Student: The surface this nanobody covers on its target, an XdhC family protein from Roseitalea porphyridii, spans several strands, nearby loops and part of a helix.

The target sequence is: MFTMTDASDHPLDFAERAMRQGREVAIASLIACPPAVALRVGQQMAVDEDDAIAGSLGNERIEAAIVARARAVIESGAPEIIDLDGSGAPGSPEDATMRVYIERVG

The starting nanobody is: QVQLVESGGGLVQPRGSLRLSCAASGFTISNNFMSWYRQAPGKEREMVSTIFVKINITNYSDSVKGRFTISRDNAKNTVYLHMNSLKPEDTAVYYCNAYDGYNDPWGQGTQVTVSS

Predicted starting complex, target first:
């Protein structure tokens, strides 16, 4: 179970707090999704070095995939664009592809 | 202080072309998702096109793919929507939106009318 998020844990606020605490953090931003998906392009999810998250871009499977790539981005420092199977995201068709941009911040 | 101002709307014949502009002030578009939405009478507002300005990644709704092009000019702090092969179904108020994770300003909209 990842760290709980609420209104006070906006992804950018979470990232700012993490950076002030000397923690490494990445931001994943949704850059494309099918029109039926109930997510907004530009919606974000933050992931710190201990896999704590704020925000969401889908179900637990999607979040786990993003967390895995976020750790690689934190370690390498190089941003990534990834395509994910978005099936099971809110409103998503069975074969939905999501495109996510992940970058280390701080 | 933060403001988006759309321009370039008007009346155009079918299969015509039009360029909309969205000039931003009070912030720099470079870290924003800049978007065009439209709303036709009696319909829900819908996304038309989005650009992630930082890396120049663009998206289009299926209804406009191949006909509309979003672009940016960072020096003028402006995004454009180039609309070609216009159809009566494209008649709507077009709105510019910026999103940076915190701020979500909207323009007042510009009317596009494609005669039937």
């Amino acid at each position: 179970m990842f760290t709980m998020t609420d209104a006070s844990d906006h992804p950018l606020d979470f990232a700012e707090r993490a950076m002030r605490q000397g923690r490494e953090v990445a931001i994943a931003s949704l850059i494309a999704c099918p029109p039926a998906v109930a997510l907004r392009v530009g919606q974000q999810m933050a992931v710190d070095e201990d896999d704590a998250i704020a925000g969401s871009l889908g179900n637990e499977r999607i979040e786990a995939a993003i967390v895995a790539r976020a750790r690689a981005v934190i370690e390498s420092g190089a941003p990534e664009i990834i395509d994910l199977d978005g099936s099971g995201a809110p409103g998503s068709p069975e074969d939905a592809t999501m495109r996510v941009y992940i970058e280390r911040v701080g | 202080q933060v403001q988006l101002v759309e321009s370039g709307g008007g009346l155009v014949q079918p299969r015509g072309s039009l360029r909309l502009s969205c000039a931003a002030s009070g912030f720099t578009i470079s870290n924003n998702f800049m978007s065009w939405y439209r709303q036709a009478p009696g319909k829900e507002r819908e996304m038309v096109s989005t650009i992630f300005v930082k890396i120049n990644i663009t998206n289009y709704s299926d209804s406009v793919k191949g006909r509309f092009t979003i672009s940016r000019d960072n020096a003028k702090n402006t995004v454009y929507l180039h609309m070609n092969s216009l159809k009566p179904e494209d008649t709507a108020v077009y709105y510019c939106n910026a999103y940076d994770g915190y701020n979500d300003p909207w323009g007042q909209g510009t009317q596009v009318t494609v005669s039937s």

What meets what?

Tutor: All structures and binding outcomes here come from computation rather than measurement. Numbering is sequential along each chain, without an antibody scheme. The binder's CDR1 and CDR2 lie over target Ile31, Val41, Gly42 and Tyr101, while CDR3 reaches target Arg40, His10 and the helix residues Leu12 and Asp13.

Student: The first round is Y102R. Is that neutral as far as binding goes?

Tutor: No, it's predicted to be beneficial. In CDR3, Tyr102 rests against target Leu12 and Asp13 and hydrogen-bonds to the latter. Arginine keeps the Leu12 contact and forms a salt bridge with Asp13, so a positive charge probably suits this acidic helix better. This variant becomes the incumbent, the design to build on and beat.

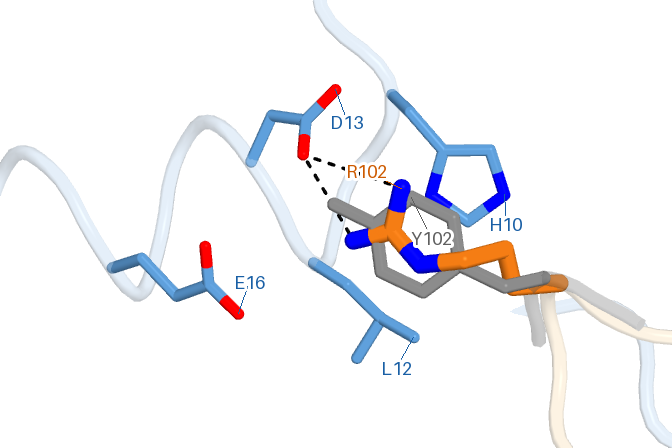
Y102R beside target His10, Leu12, Asp13 and Glu16, with the old side chain gray, the new one orange and target residues blue. Throughout, dashed lines are the polar contacts of just the one model drawn; the discussion ignores those that don't recur across predictions.

Student: Is binding preserved, improved or reduced following K54R/I55L/R102Y?

Tutor: Greatly reduced, by prediction. In CDR2, Arg54 keeps lysine's salt bridge to target Glu103, while Leu55 holds target Tyr101 but loses Ile81. Binder Tyr102 trades the salt bridge to target Asp13 for hydrogen bonds. Undoing the previous gain probably contributes, but the three effects aren't separated.

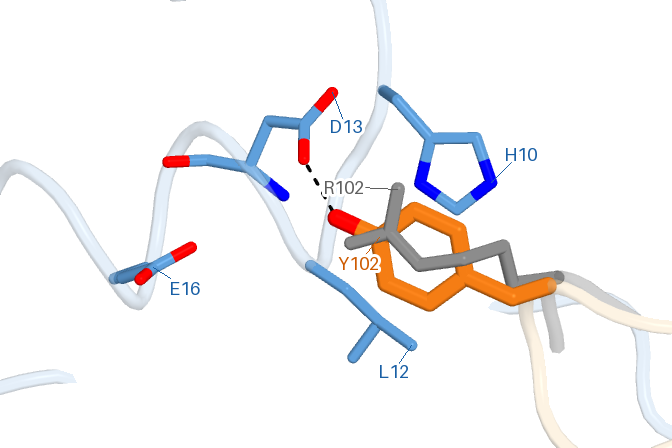
R102Y with target His10, Leu12, Asp13 and Glu16.

Student: Is F52L/N59I/R102F likely to gain or lose affinity?

Tutor: It's expected to lose a great deal. No reliable bound arrangement emerges, so the new contacts are unknown. The substitutions remove the binder's Phe52 ring from target Ile31 and Tyr101, its Asn59 hydrogen bond to the Ile31 backbone, and its Arg102 charge beside target Asp13. Any of these could matter.

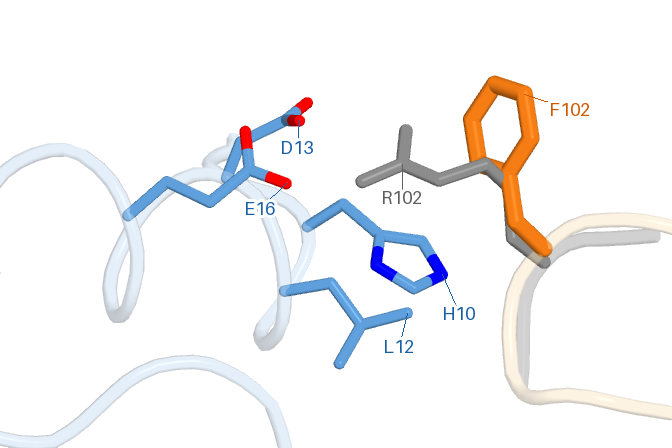
R102F, laid onto the earlier design's pose, near target His10, Leu12, Asp13 and Glu16.

Student: What's the expected outcome of N32G/R102Y/N103S relative to the incumbent?

Tutor: Binding is predicted to be severely impaired. Binder positions 32 and 103 have no lasting target contact before or after. Tyr102 touches target His10, Leu12 and Asp13, but again offers a hydrogen bond in place of a salt bridge. The other two substitutions might also alter loop shape.

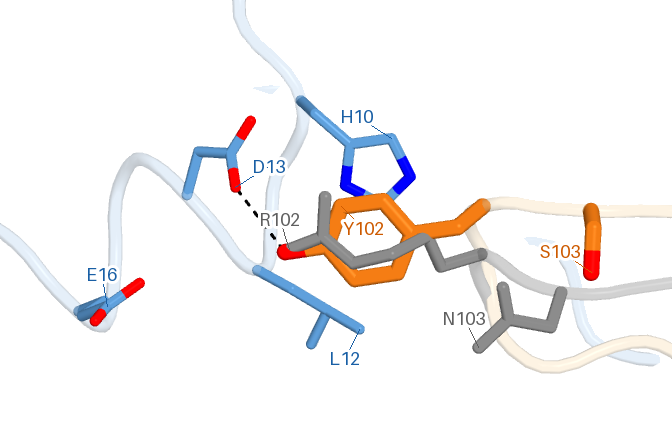
R102Y/N103S with target His10, Leu12, Asp13 and Glu16.

Student: Suppose someone swaps in S35E. Would that be an upgrade?

Tutor: No, a predicted downgrade. Ser35 in CDR1 doesn't steadily engage the target, whereas glutamate reaches target Arg40 and forms a salt bridge. That looks attractive, so the contacts don't explain the loss.

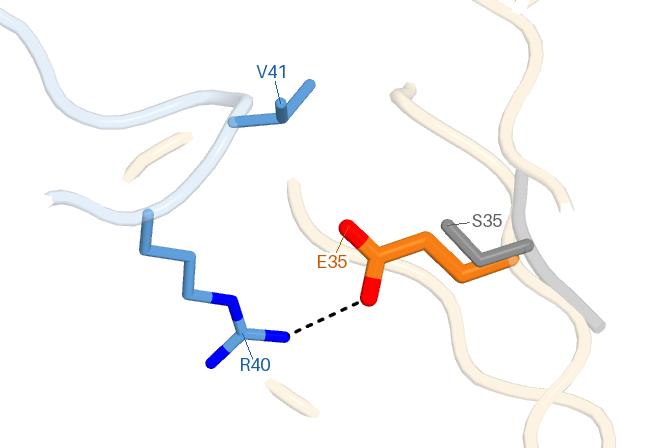
S35E beside target Arg40 and Val41.

Student: So if I introduce F33E, does binding go down?

Tutor: Yes, modelled binding drops sharply. Phe33 in CDR1 covers target Ser29, Leu30, Ile31, Val41 and Gly42. Glutamate keeps only Val41, and binder Phe52 shifts from target Tyr101 toward Val41 and Gly42. This largely nonpolar patch seems to need a broad hydrophobic face.

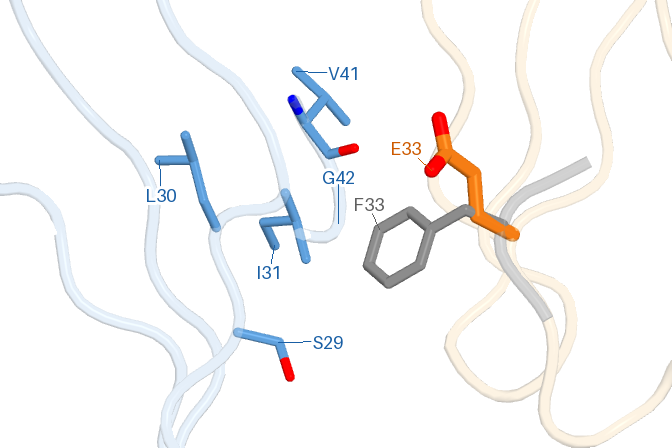
F33E with target Ser29, Leu30, Ile31, Val41 and Gly42.

Student: Is N56D a neutral change for binding?

Tutor: Yes, about neutral in the prediction. Neither asparagine nor aspartate at this CDR2 position makes a persistent target contact, which may be why the added charge is tolerated. The incumbent keeps Asn56.

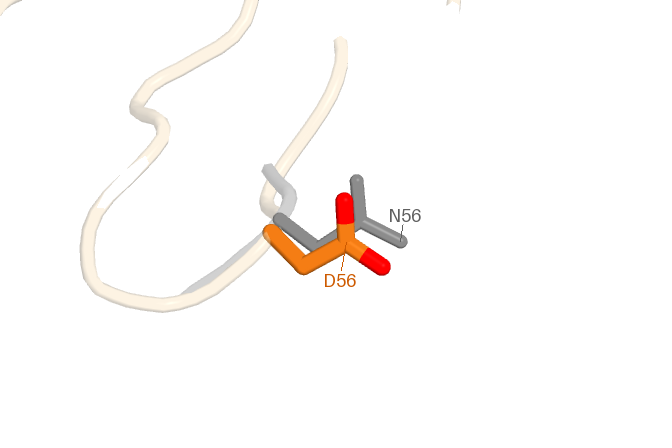
N56D, with no target residue close enough to draw.

Student: Does F52L alone preserve, improve or reduce binding?

Tutor: It reduces predicted binding. Phe52 in CDR2 spans target Ile31 and Tyr101, but leucine reaches only Tyr101. Both side chains are hydrophobic, so the ring's size and shape probably count.

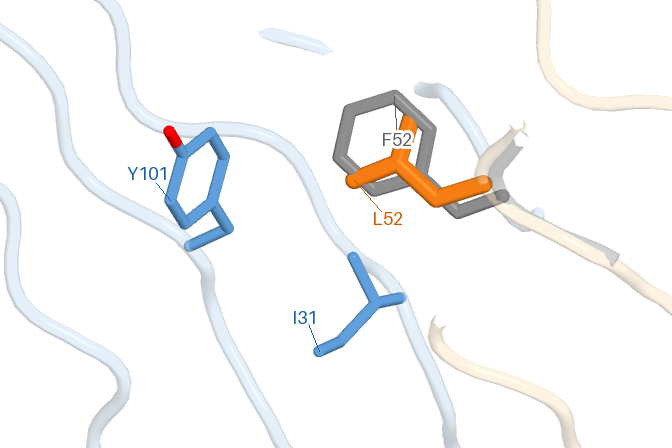
F52L beside target Ile31 and Tyr101.

Student: Would S35E/I57Y/N97Q gain or lose affinity?

Tutor: It's predicted to gain, and becomes the incumbent. In CDR2, Ile57 only grazes target Ile31, while tyrosine lies against Ile31 and Arg99 and hydrogen-bonds to that arginine. Binder Glu35 adds a salt bridge to target Arg40, and Gln97 in CDR3 retains asparagine's hydrogen bond to it. Arg40 also gains a hydrogen bond from framework Tyr37 and loses its salt bridge with binder Asp104, while binder Asp100 now meets target His10 and Leu12. Since S35E alone is unfavorable, its companions apparently offset or accommodate it, but neither can take sole credit.

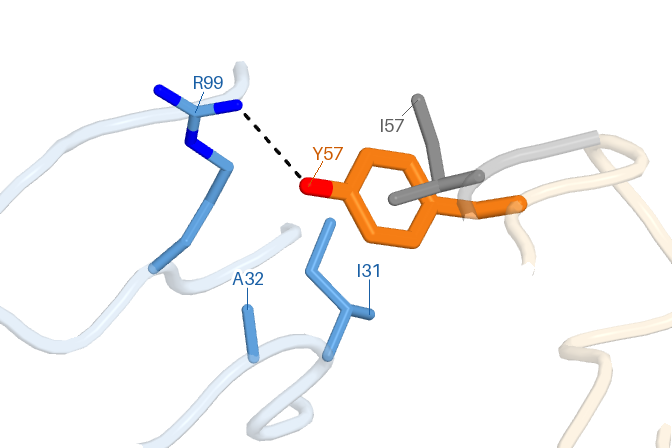
I57Y with target Ile31, Ala32 and Arg99.

Student: What should I expect from N59W relative to this incumbent?

Tutor: Much weaker computed binding. Asn59 in CDR2 hydrogen-bonds to the backbone of target Ile31. Tryptophan gives that up and leans on target Ala32 instead. A small amide seems better suited to an exposed strand backbone than a bulky ring.

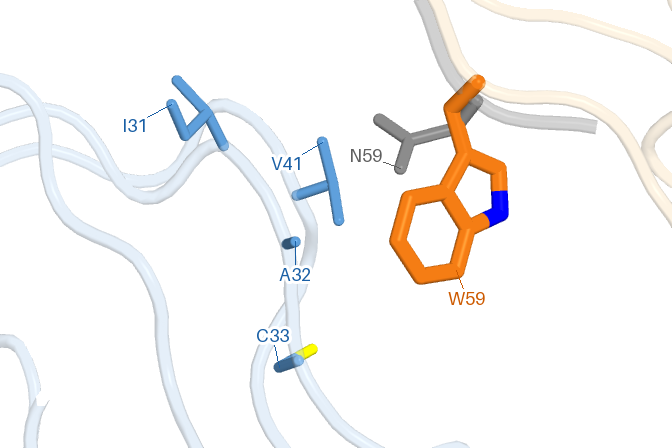
N59W near target Ile31, Ala32, Cys33 and Val41.

Student: Would swapping in F33L be an upgrade?

Tutor: No, a large predicted downgrade. The variant can't be placed on the target with confidence. Leucine is nonpolar but lacks the flat ring that covers target Ser29, Ile31, Val41 and Gly42, suggesting that hydrophobicity alone isn't enough.

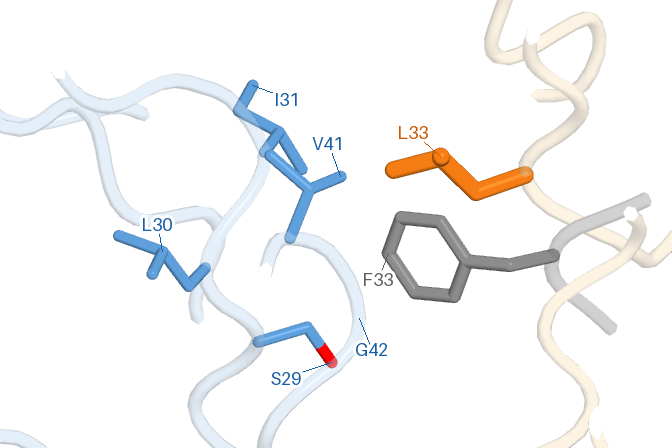
F33L with target Ser29, Leu30, Ile31, Val41 and Gly42.

Student: If I introduce N32Y, does binding go down?

Tutor: No, predicted binding goes up, and Tyr32 joins the incumbent. This CDR1 position has no stable target contact with either side chain, so the contacts don't explain the gain. An effect on the loop carrying binder Phe33 is possible, but speculative.

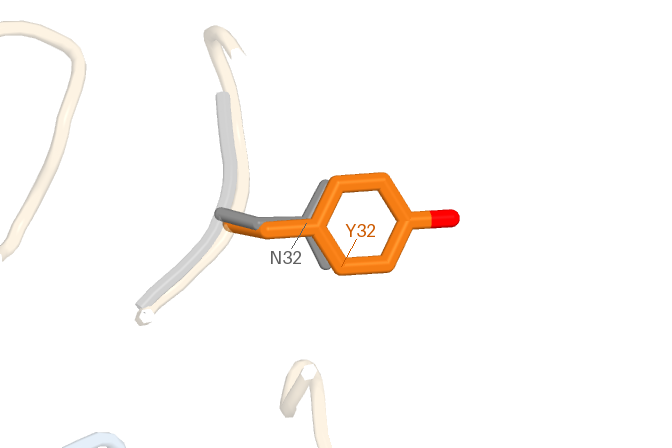
N32Y, with no target residue near enough to draw.

Student: Is F33H neutral for binding?

Tutor: No, it's computed to be detrimental. Histidine keeps target Ile31 and Gly42 but loses Ser29 and Val41. Its smaller, more polar ring may partly imitate phenylalanine, which would fit a milder setback than in the glutamate and leucine rounds.

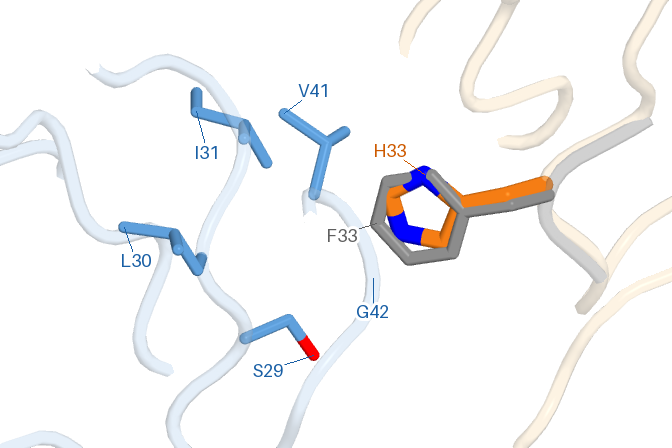
F33H beside target Ser29, Leu30, Ile31, Val41 and Gly42.

Student: Is binding preserved, improved or reduced after Y99F/G101R/R102Y?

Tutor: Heavily reduced in the model. In CDR3, Phe99 keeps tyrosine's contacts with target Arg40 and Gly42. Binder Arg101 gains a salt bridge to target Asp13 but loses glycine's backbone hydrogen bond to His10. The incumbent's Arg102 by now pairs with both Asp13 and Glu16 of the target, and tyrosine forfeits both bridges. Binder Tyr37 and Asp100 lose their contacts too. Moving the charge next door doesn't appear to compensate in this combination.

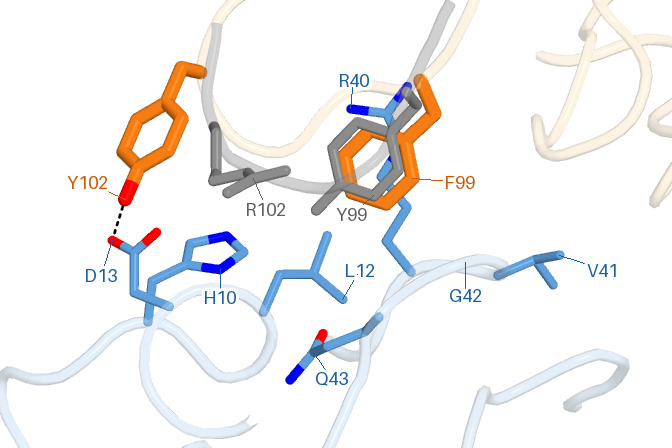
Y99F/R102Y with target His10, Leu12, Asp13, Arg40 and Gly42.

Student: Is T50P/Y57L/R102Y likely to gain or lose affinity?

Tutor: A large loss is predicted, with no trustworthy pose to inspect. Thr50 in CDR2 only brushes target Val41, but proline could distort the binder's backbone. Leu57 can't supply tyrosine's hydrogen bond to target Arg99, and Tyr102 lacks the charge for the target helix. These are possible causes only.

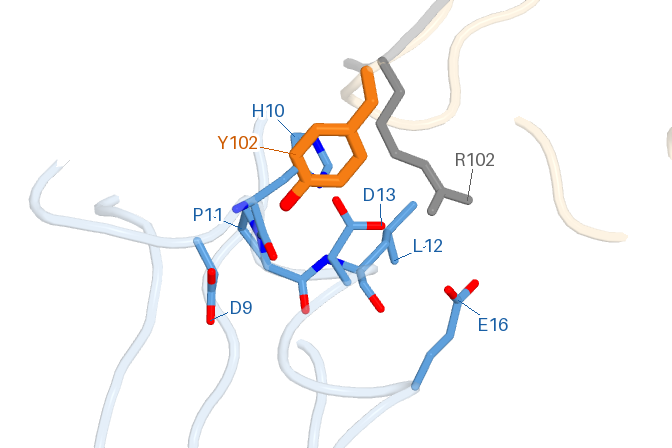
R102Y, laid onto the earlier design's pose, near target His10, Leu12, Asp13 and Glu16.

Student: How is F33Y/T50S/F52S expected to compare with the incumbent?

Tutor: Its predicted binding is far poorer, and its placement is uncertain. Binder Tyr33 would bring a hydroxyl to the patch around target Ile31 and Val41, Ser50 trims a marginal contact, and Ser52 removes the ring spanning target Ile31 and Tyr101. The F52L result makes that ring a suspect, but this round can't judge Tyr33 alone.

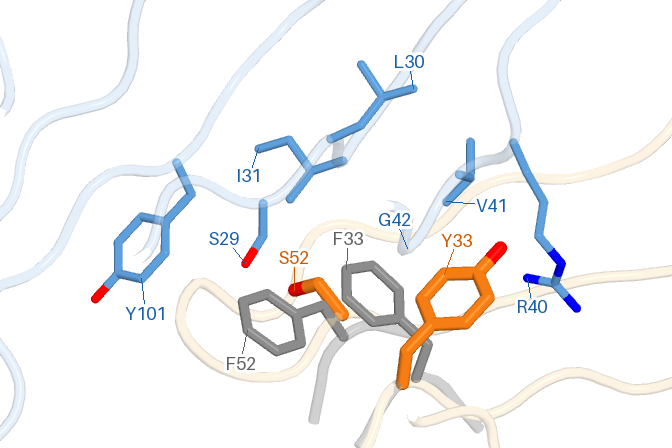
F33Y/F52S, laid onto the earlier design's pose, near target Ser29, Ile31, Val41, Gly42 and Tyr101.

Student: Which design comes out best overall?

Tutor: The one carrying N32Y/S35E/I57Y/N97Q/Y102R. It's predicted to bind far better than the start, with a confidently modelled interface.

Its sequence is: QVQLVESGGGLVQPRGSLRLSCAASGFTISNYFMEWYRQAPGKEREMVSTIFVKINYTNYSDSVKGRFTISRDNAKNTVYLHMNSLKPEDTAVYYCQAYDGRNDPWGQGTQVTVSS

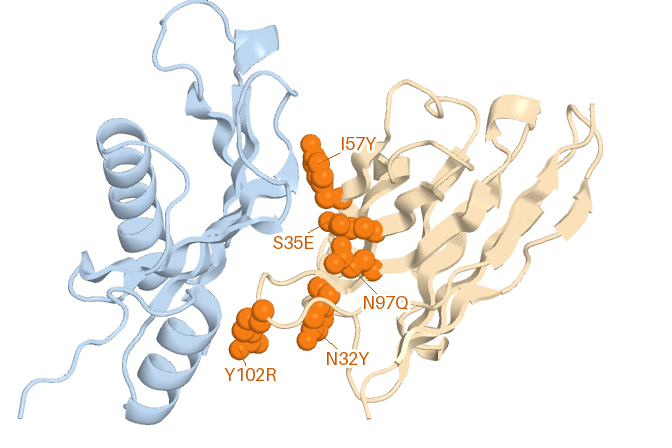
The whole final complex, with the target pale blue, the binder pale orange and side chains that differ from the start as orange spheres.

Student: So what does this target want from a binder?

Tutor: The predictions favor phenylalanines at binder positions 33 and 52 over the patch around target Ile31, with Asn59 bonding to that strand's backbone. At the helix, they favor binder Arg102 facing target Asp13 and Glu16. Binder Glu35, Tyr57 and Gln97 are favored as a set, giving target Arg40 and Arg99 acidic or hydrogen-bonding partners, and binder Tyr32 helps for reasons that remain unclear.

They argue against shrinking either phenylalanine, putting charge at binder position 33, crowding 59 with a bulky ring, or returning 102 to an aromatic residue. They also caution against assuming that an extra salt bridge to target Arg40 helps by itself.